# Editing a minibinder against a HAD family hydrolase

The target is a HAD family hydrolase from unclassified Bacteroidota.

Target sequence: MVKAIIFDWGDTLMRDFKQYSGPMAYWEKVELIEGAEHLLKSLSQNYVLCVATNAGDSDTSLMIKALERGNIHHYFKYFFSSKDLGYSKPNPLFFKTIASYMNFAPQECMMIGNDYNKDIEGALSIGMKAIHFNETQSIVNNSKADYTVFKLKEIISILNS

Starting binder: MTPEELAEREEMFQRFKRAFEINVEANADDDFPFAEVADIDDPDEAVELLFERFLEVMRRVFN

Modelled complex:
Amino acid sequence: MVKAIIFDWGDTLMRDFKQYSGPMAYWEKVELIEGAEHLLKSLSQNYVLCVATNAGDSDTSLMIKALERGNIHHYFKYFFSSKDLGYSKPNPLFFKTIASYMNFAPQECMMIGNDYNKDIEGALSIGMKAIHFNETQSIVNNSKADYTVFKLKEIISILNS
Amino acid sequence: MTPEELAEREEMFQRFKRAFEINVEANADDDFPFAEVADIDDPDEAVELLFERFLEVMRRVFN
């Protein structure tokens, strides 16, 4: 039974604008992915929510500041960046460390992310479940994700049904 | 334990402690995220106990 949901950050919850550099906390503009807040509000009623990212320019504290700008930080209980963990997706130790930190078995965790190899294959490799948020509708031959969605709102009926 | 193993364990602890402190601060206006140590007044003692649990879970679940 899934008890915790781990979200990727960039291009899953908040738009990763290519024209900006440096930490998203300091960008001129931040933007939520369509349906992100509605999904988080709906899922937070029944699941522990975590956000975890491979660092570009943001450690965990800077990611939290960006989430505060988007007013979605308060839905999450746990926050991780590869910069602070010392491991990056798809390294199994990234996912194992997060699951152990939250005190959940891998089978109790669901990863939701847009990058098939880093998010989906990485989480599946240690026995987590995974939803691939395939907003771009990229072709993934023989996907092993438990679900594939094209809009975040589709996840509500999958996990709250 | 060799000096190299002790140094690795210490580095792992410092990363764990940093993540702990960030997540406690992020939850300052909500329920304390680590119920197991909510009654421990000394934050250094609290983080040490959580780190021992973390290592045990890593060994038990993934070994």
């Amino acid at each position: 039974m899934v008890k915790a949901i781990i979200f990727d950050w960039g291009d899953t919850l908040m738009r990763d604008f290519k024209q900006y550099s440096g930490p998203m906390a300091y960008w001129e503009k931040v933007e939520l992915i369509e349906g992100a807040e509605h999904l988080l509000k709906s899922l937070s009623q029944n699941y522990v929510l975590c956000v975890a990212t491979n660092a570009g320019d943001s450690d965990t504290s800077l990611m939290i500041k960006a989430l505060e700008r988007g007013n979605i930080h308060h839905y999450f209980k746990y926050f991780f960046s590869s910069k602070d963990l010392g491991y990056s997706k798809p390294n199994p130790l990234f996912f194992k460390t997060i699951a152990s930190y939250m005190n959940f078995a891998p089978q109790e965790c669901m990863m939701i992310g847009n990058d098939y190899n880093k998010d989906i294959e990485g989480a599946l490799s240690i026995g987590m479940k995974a939803i691939h948020f395939n907003e771009t509708q990229s072709i993934v031959n023989n996907s092993k994700a438990d679900y594939t969605v094209f809009k975040l709102k589709e996840i509500i009926s999958i996990l709250n049904s | 334990m060799t000096p190299e193993e002790l140094a690795e364990r210490e580095e792992m602890f410092q990363r764990f402690k940093r993540a702990f402190e960030i997540n406690v601060e992020a939850n300052a206006d909500d329920d304390f995220p680590f119920a197991e140590v909510a009654d421990i007044d000394d934050p250094d003692e609290a983080v040490e106990l959580l780190f021992e649990r973390f290592l045990e879970v890593m060994r038990r679940v993934f070994n």

All structures and binding effects here are computed predictions, not laboratory measurements.

## The binder's loop and first helix

The first variant changes Asp30 to Asn and Phe32 to Gly in the binder's loop, for a predicted gain. Neither original residue holds a steady target contact, and afterward Gly32 only grazes the target's Lys77. Nearby, binder Pro33 settles against target Tyr78, perhaps because glycine loosens the loop. Both edits enter the parent sequence, the best design so far.

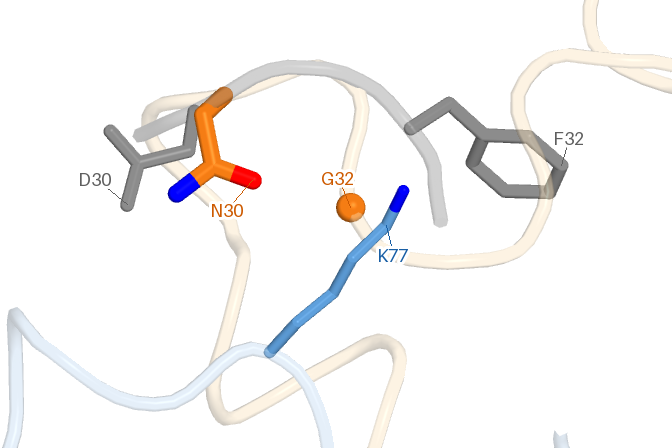
Phe32 to Gly and Asp30 to Asn near Lys77, with old side chains gray, new ones orange and target residues blue. Only one of the repeated predictions is pictured each time, with dashes for its possible hydrogen bonds; the text goes by what most predictions agree on, which may be fewer bonds.

Ala19 to Ile, in the first helix, leaves predicted affinity about level. Alanine touches only the target's Tyr101, while the larger isoleucine also reaches Phe80, Asp84 and Leu85. Binder Arg15 loses contact with target Gly86, which may offset the fuller packing. The edit is not kept.

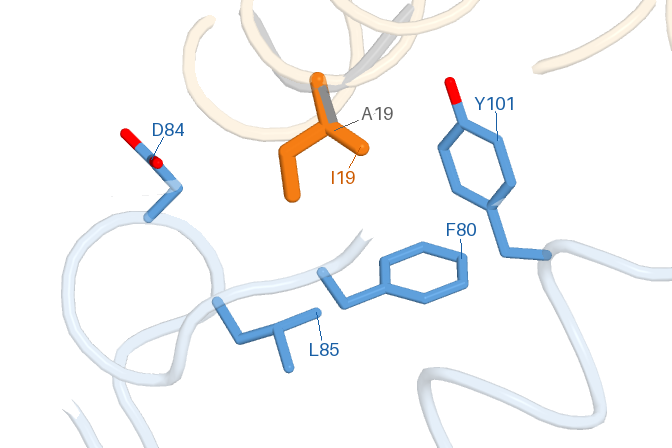
Ala19 to Ile among target Phe80, Asp84, Leu85 and Tyr101.

Pairing Asn23 to Ser in the first helix with Val57 to Ile in the third brings a large predicted loss. In the parent, Asn23 hydrogen-bonds to the backbone of target Phe79, and Val57 rests on target Ser100. Serine may be too short for that bond, or isoleucine too bulky, but the variant cannot be placed reliably on the target.

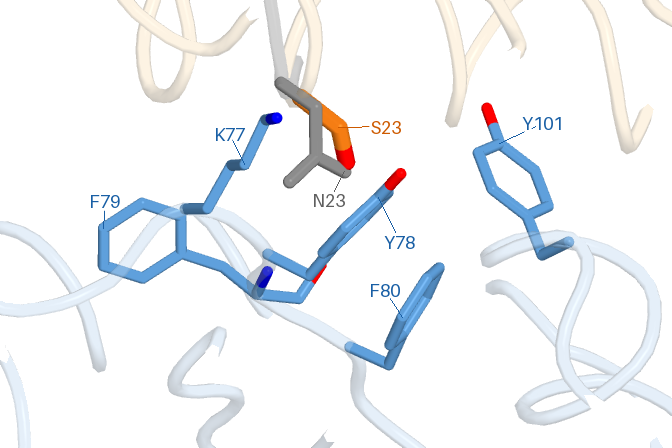
Asn23 to Ser, overlaid on the parent's pose, near target Tyr78, Phe79 and Tyr101.

With Ala19 to Ile plus the third-helix edits Val47 to Asp and Arg59 to Glu, predicted affinity rises sharply. Ile19 again spans the target's largely hydrophobic patch around Phe80, while positions 47 and 59 make no steady contact before or after. The binder shifts, forming a salt bridge from its Asp31 to target Lys77 and a backbone hydrogen bond from its Val57 to target Ser100. Since Ile19 alone changed little, the added negative charge may matter, alone or in combination. All three edits are carried forward.

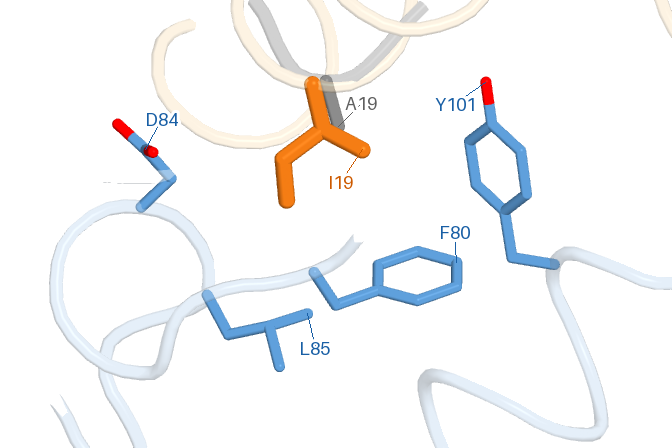
Ala19 to Ile beside target Phe80, Asp84, Leu85 and Tyr101.

## Along the helical faces

The next variant combines Ala26 to Met in the first helix, Asn27 to Trp in the loop and Phe62 to Tyr in the third helix. It is predicted to impair binding. Position 26 trades target Phe79 for Tyr101, and Trp27 loses asparagine's light touch on target Lys77. Tyr62 stays against target Leu93 and adds a hydrogen bond to Tyr87, but the extra bulk elsewhere may outweigh that.

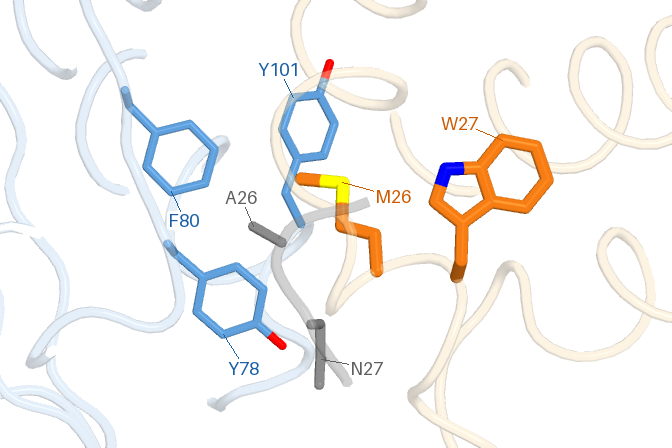
Ala26 to Met and Asn27 to Trp, with the parent overlaid on the new pose, near target Tyr78, Phe80 and Tyr101.

Predicted affinity falls steeply with Met12 to Val and Arg15 to Met, both in the first helix. Val12 gives up a faint contact with target Tyr87, and position 15 moves from target Gly86 to Asp84. Removing a positive charge near that aspartate is a plausible cost, though neither edit is tested alone.

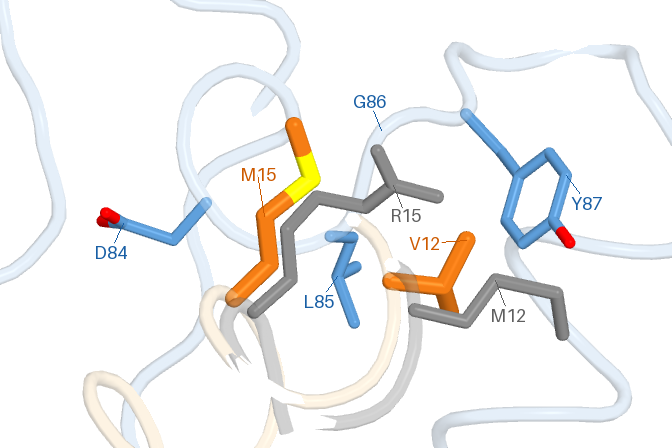
Arg15 to Met and Met12 to Val near target Asp84, Gly86 and Tyr87.

Changing Ile22 to His, farther along that helix, gives a predicted loss. Histidine keeps isoleucine's contact with target Thr60, reaches Ser61 and hydrogen-bonds to Asp84. These additions do not explain the result, although partly burying a polar ring may cost more than its bond returns.

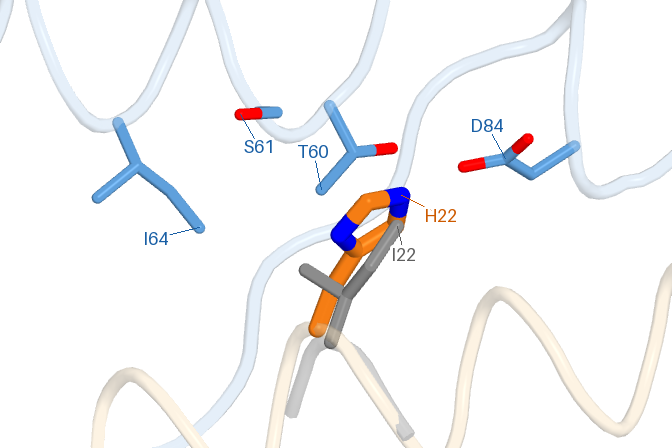
Ile22 to His beside target Thr60, Ser61, Ile64 and Asp84.

Arg60 to Gln, in the third helix, is predicted to impair binding. Arginine hydrogen-bonds to both the side chain and backbone of target Ser100, whereas the shorter glutamine keeps only the side-chain bond. Binder Val57 also loses its bond to that serine, suggesting that arginine's reach steadies this region.

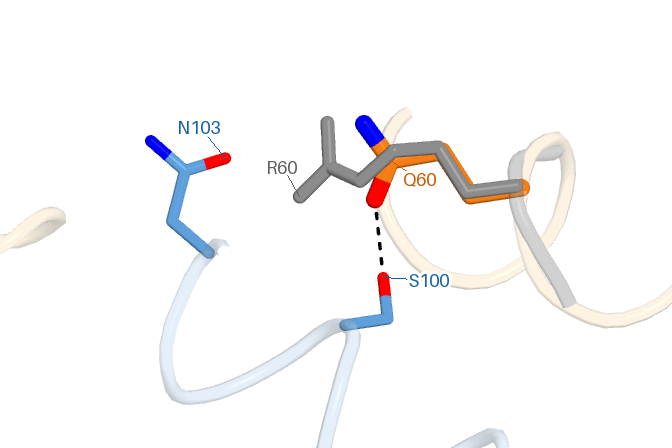
Arg60 to Gln near target Ser100 and Asn103.

## Around the target's aromatic residues

Ile19 to Ser and Phe20 to Met in the first helix, together with Pro33 to Thr in the loop, yield a predicted loss. Small, polar Ser19 retains only target Tyr101, and Met20 loses phenylalanine's slight contact with that ring. Proline lay against target Tyr78, Met102 and Asn103, but threonine merely skims the area. Thinner hydrophobic packing is a likely cause.

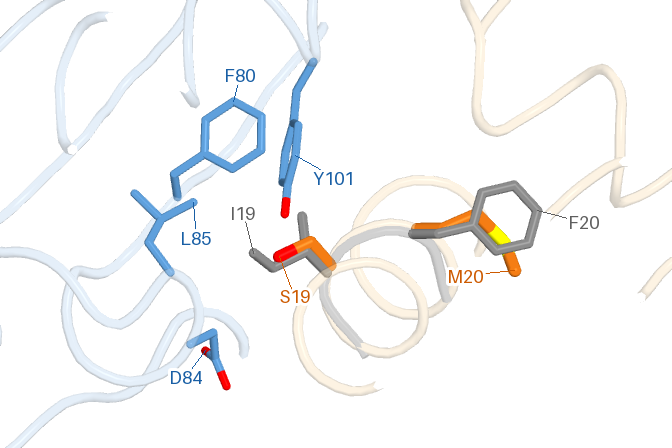
Ile19 to Ser and Phe20 to Met near target Phe80, Asp84, Leu85 and Tyr101.

On its own, the loop edit Pro33 to Ala is predicted to improve binding. Alanine leaves target Met102 and Asn103, nestles against Tyr78 and Tyr101, and makes a backbone hydrogen bond to Tyr78. Unlike proline, it has a backbone NH to donate, and its small size may help the loop settle. Binder Asn23 and Ala26 also gain packing against target Phe79 and Ile64, respectively. Ala33 joins the parent sequence.

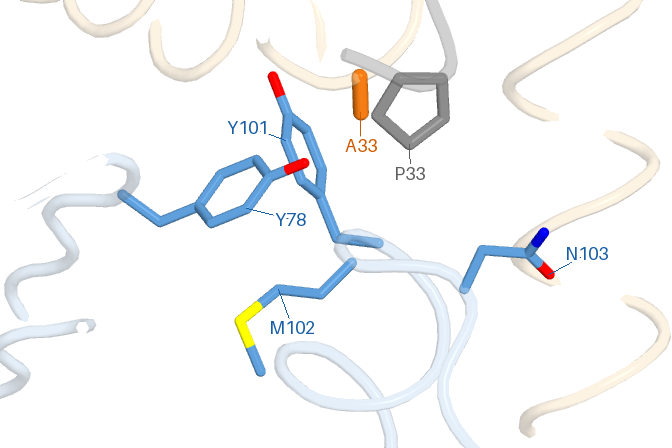
Pro33 to Ala among target Tyr78, Tyr101, Met102 and Asn103.

Predicted affinity holds steady with Ile19 to Val. The shorter branched side chain still meets target Phe80, Asp84 and Tyr101, so the lost Leu85 contact appears dispensable. The parent keeps isoleucine.

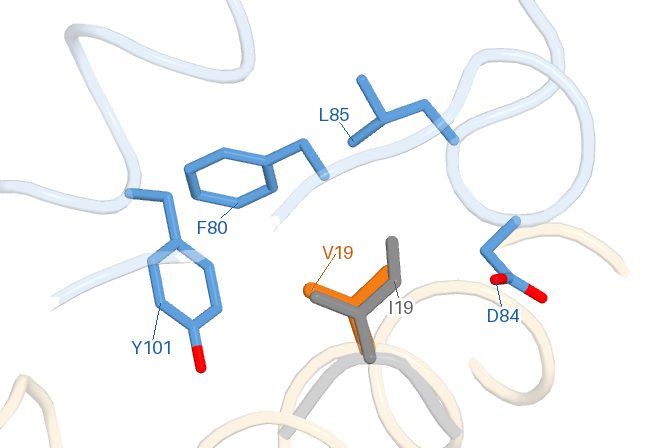
Ile19 to Val beside target Phe80, Asp84, Leu85 and Tyr101.

For Ala26 to Leu, the result is a large predicted loss. Leucine touches the same target residues as alanine, Ile64 and Phe79. However, binder Ala33 loses its bond and packing with target Tyr78, and binder Asn23 no longer lies against Phe79. The larger side chain probably wedges a close fit apart.

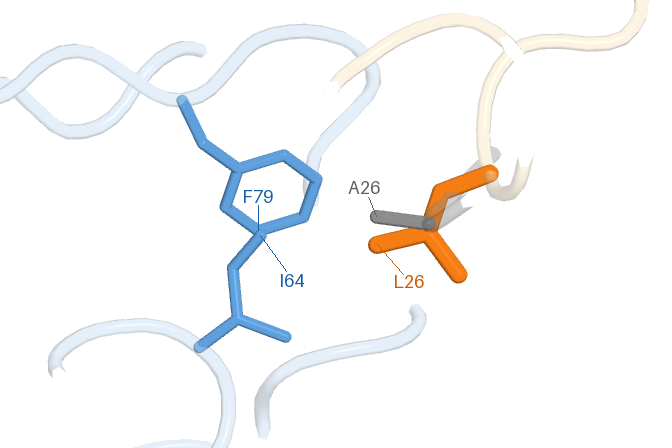
Ala26 to Leu against target Ile64 and Phe79.

Ile19 to Phe with Asn27 to Glu makes predicted affinity fall sharply. The new ring keeps target Phe80 and Tyr101 but exchanges Asp84 and Leu85 for Tyr78, while Glu27 finds no steady partner despite target Lys77 nearby. Binder residues 23, 26 and 33 all lose packing, as might happen if the ring is too large.

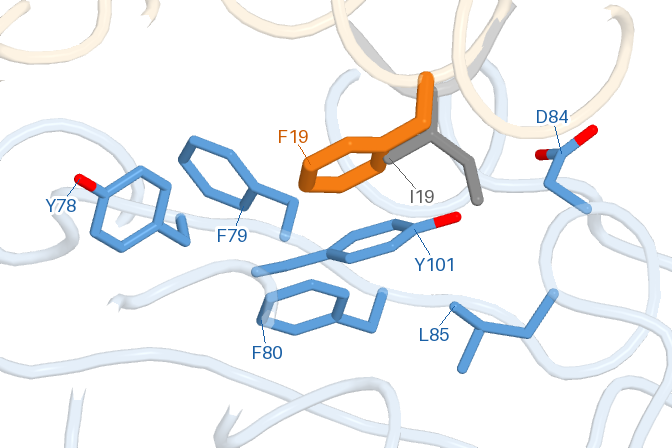
Ile19 to Phe among target Tyr78, Phe80, Asp84, Leu85 and Tyr101.

## The edges of the interface

In the loop, Asn27 to Leu produces a predicted loss. Leucine leans on target Lys77, which asparagine only brushes, but binder Ala33 and Phe34 both leave target Tyr101. The new contact seems to come at the expense of a better loop position.

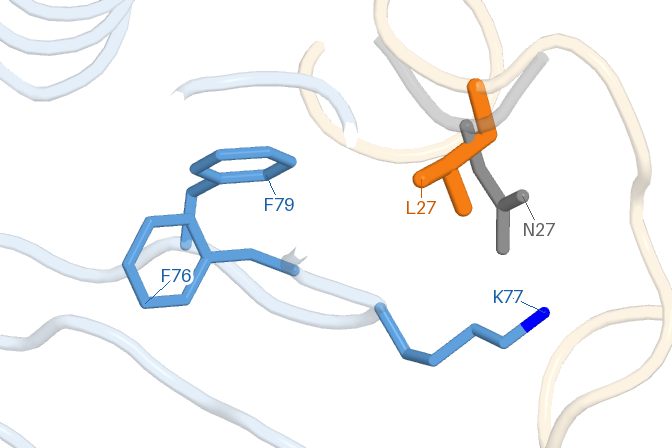
Asn27 to Leu near target Phe76, Lys77 and Phe79.

Together, Ile19 to Val, Ala26 to Lys and the loop edit Asp31 to Pro are predicted to impair binding severely. Val19 again loses target Leu85, and position 31 stays only loosely in touch with target Lys77. Lys26 forms a salt bridge with target Glu68 and keeps Ile64, but abandons Phe79. Because Val19 alone was neutral, suspicion falls on lysine's bulk or proline's stiffness.

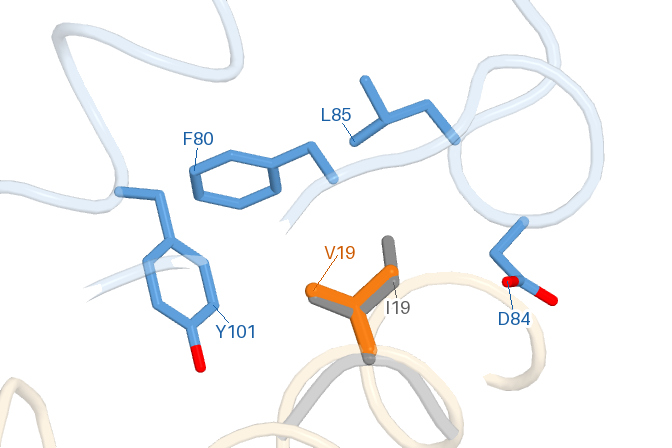
Ile19 to Val near target Phe80, Asp84, Leu85 and Tyr101.

Leu6 to Glu, early in the first helix, causes no appreciable change in predicted affinity. Neither side chain makes steady contact with the target, and the edit is not kept.

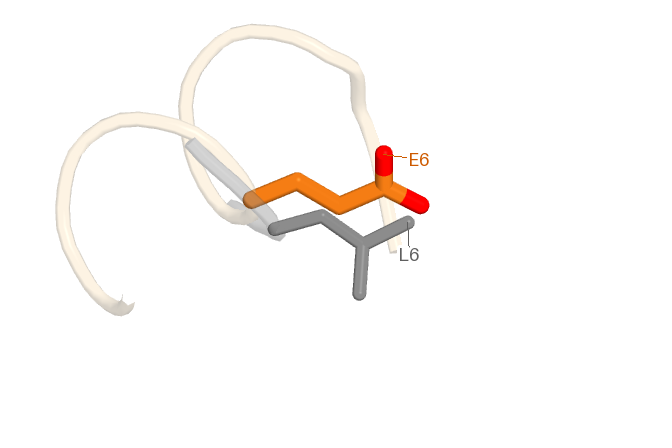
Leu6 to Glu, with no target residue close enough to show.

## What this target favors

The best design carries Ala19 to Ile, Asp30 to Asn, Phe32 to Gly, Pro33 to Ala, Val47 to Asp and Arg59 to Glu. It has a confidently modelled interface and a large predicted gain over the start.

Final binder: MTPEELAEREEMFQRFKRIFEINVEANADNDGAFAEVADIDDPDEADELLFERFLEVMERVFN

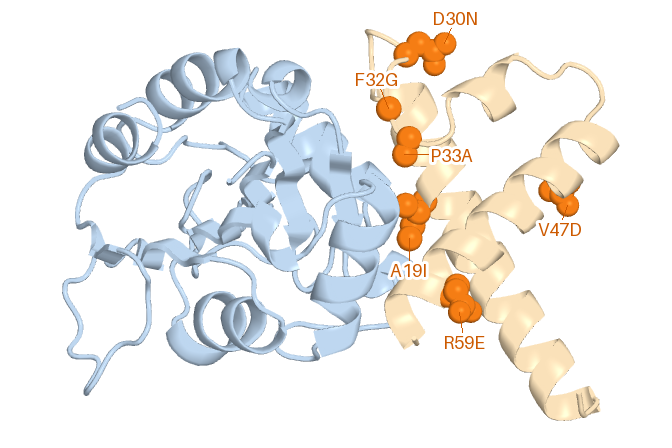
The final complex, with the target pale blue, the binder pale orange and changed side chains as orange spheres.

The predictions favor a snug fit against the target's Tyr78, Phe79, Phe80 and Tyr101. Binder position 19 suits isoleucine or valine, although alanine did about as well in an early comparison. Positions 26 and 33 favor alanine, and position 22 prefers isoleucine to histidine. The binder's Phe16 and Phe34 cover target Tyr101, while its Val57, Val61 and Phe62 line the target helix from Leu93 to Tyr101.

Among the binder's polar residues, the predictions favor keeping Arg60 for target Ser100 and, less certainly, Asn23 for the Phe79 backbone and Arg15 near Gly86. Binder Arg18, never edited, forms salt bridges with target Asp59 and Asp84.

They disfavor bulk at binder position 26, leucine at 27 and, tentatively, an aromatic ring or serine at 19. A new hydrogen bond or salt bridge is no guarantee of a predicted gain, especially when neighboring contacts give way.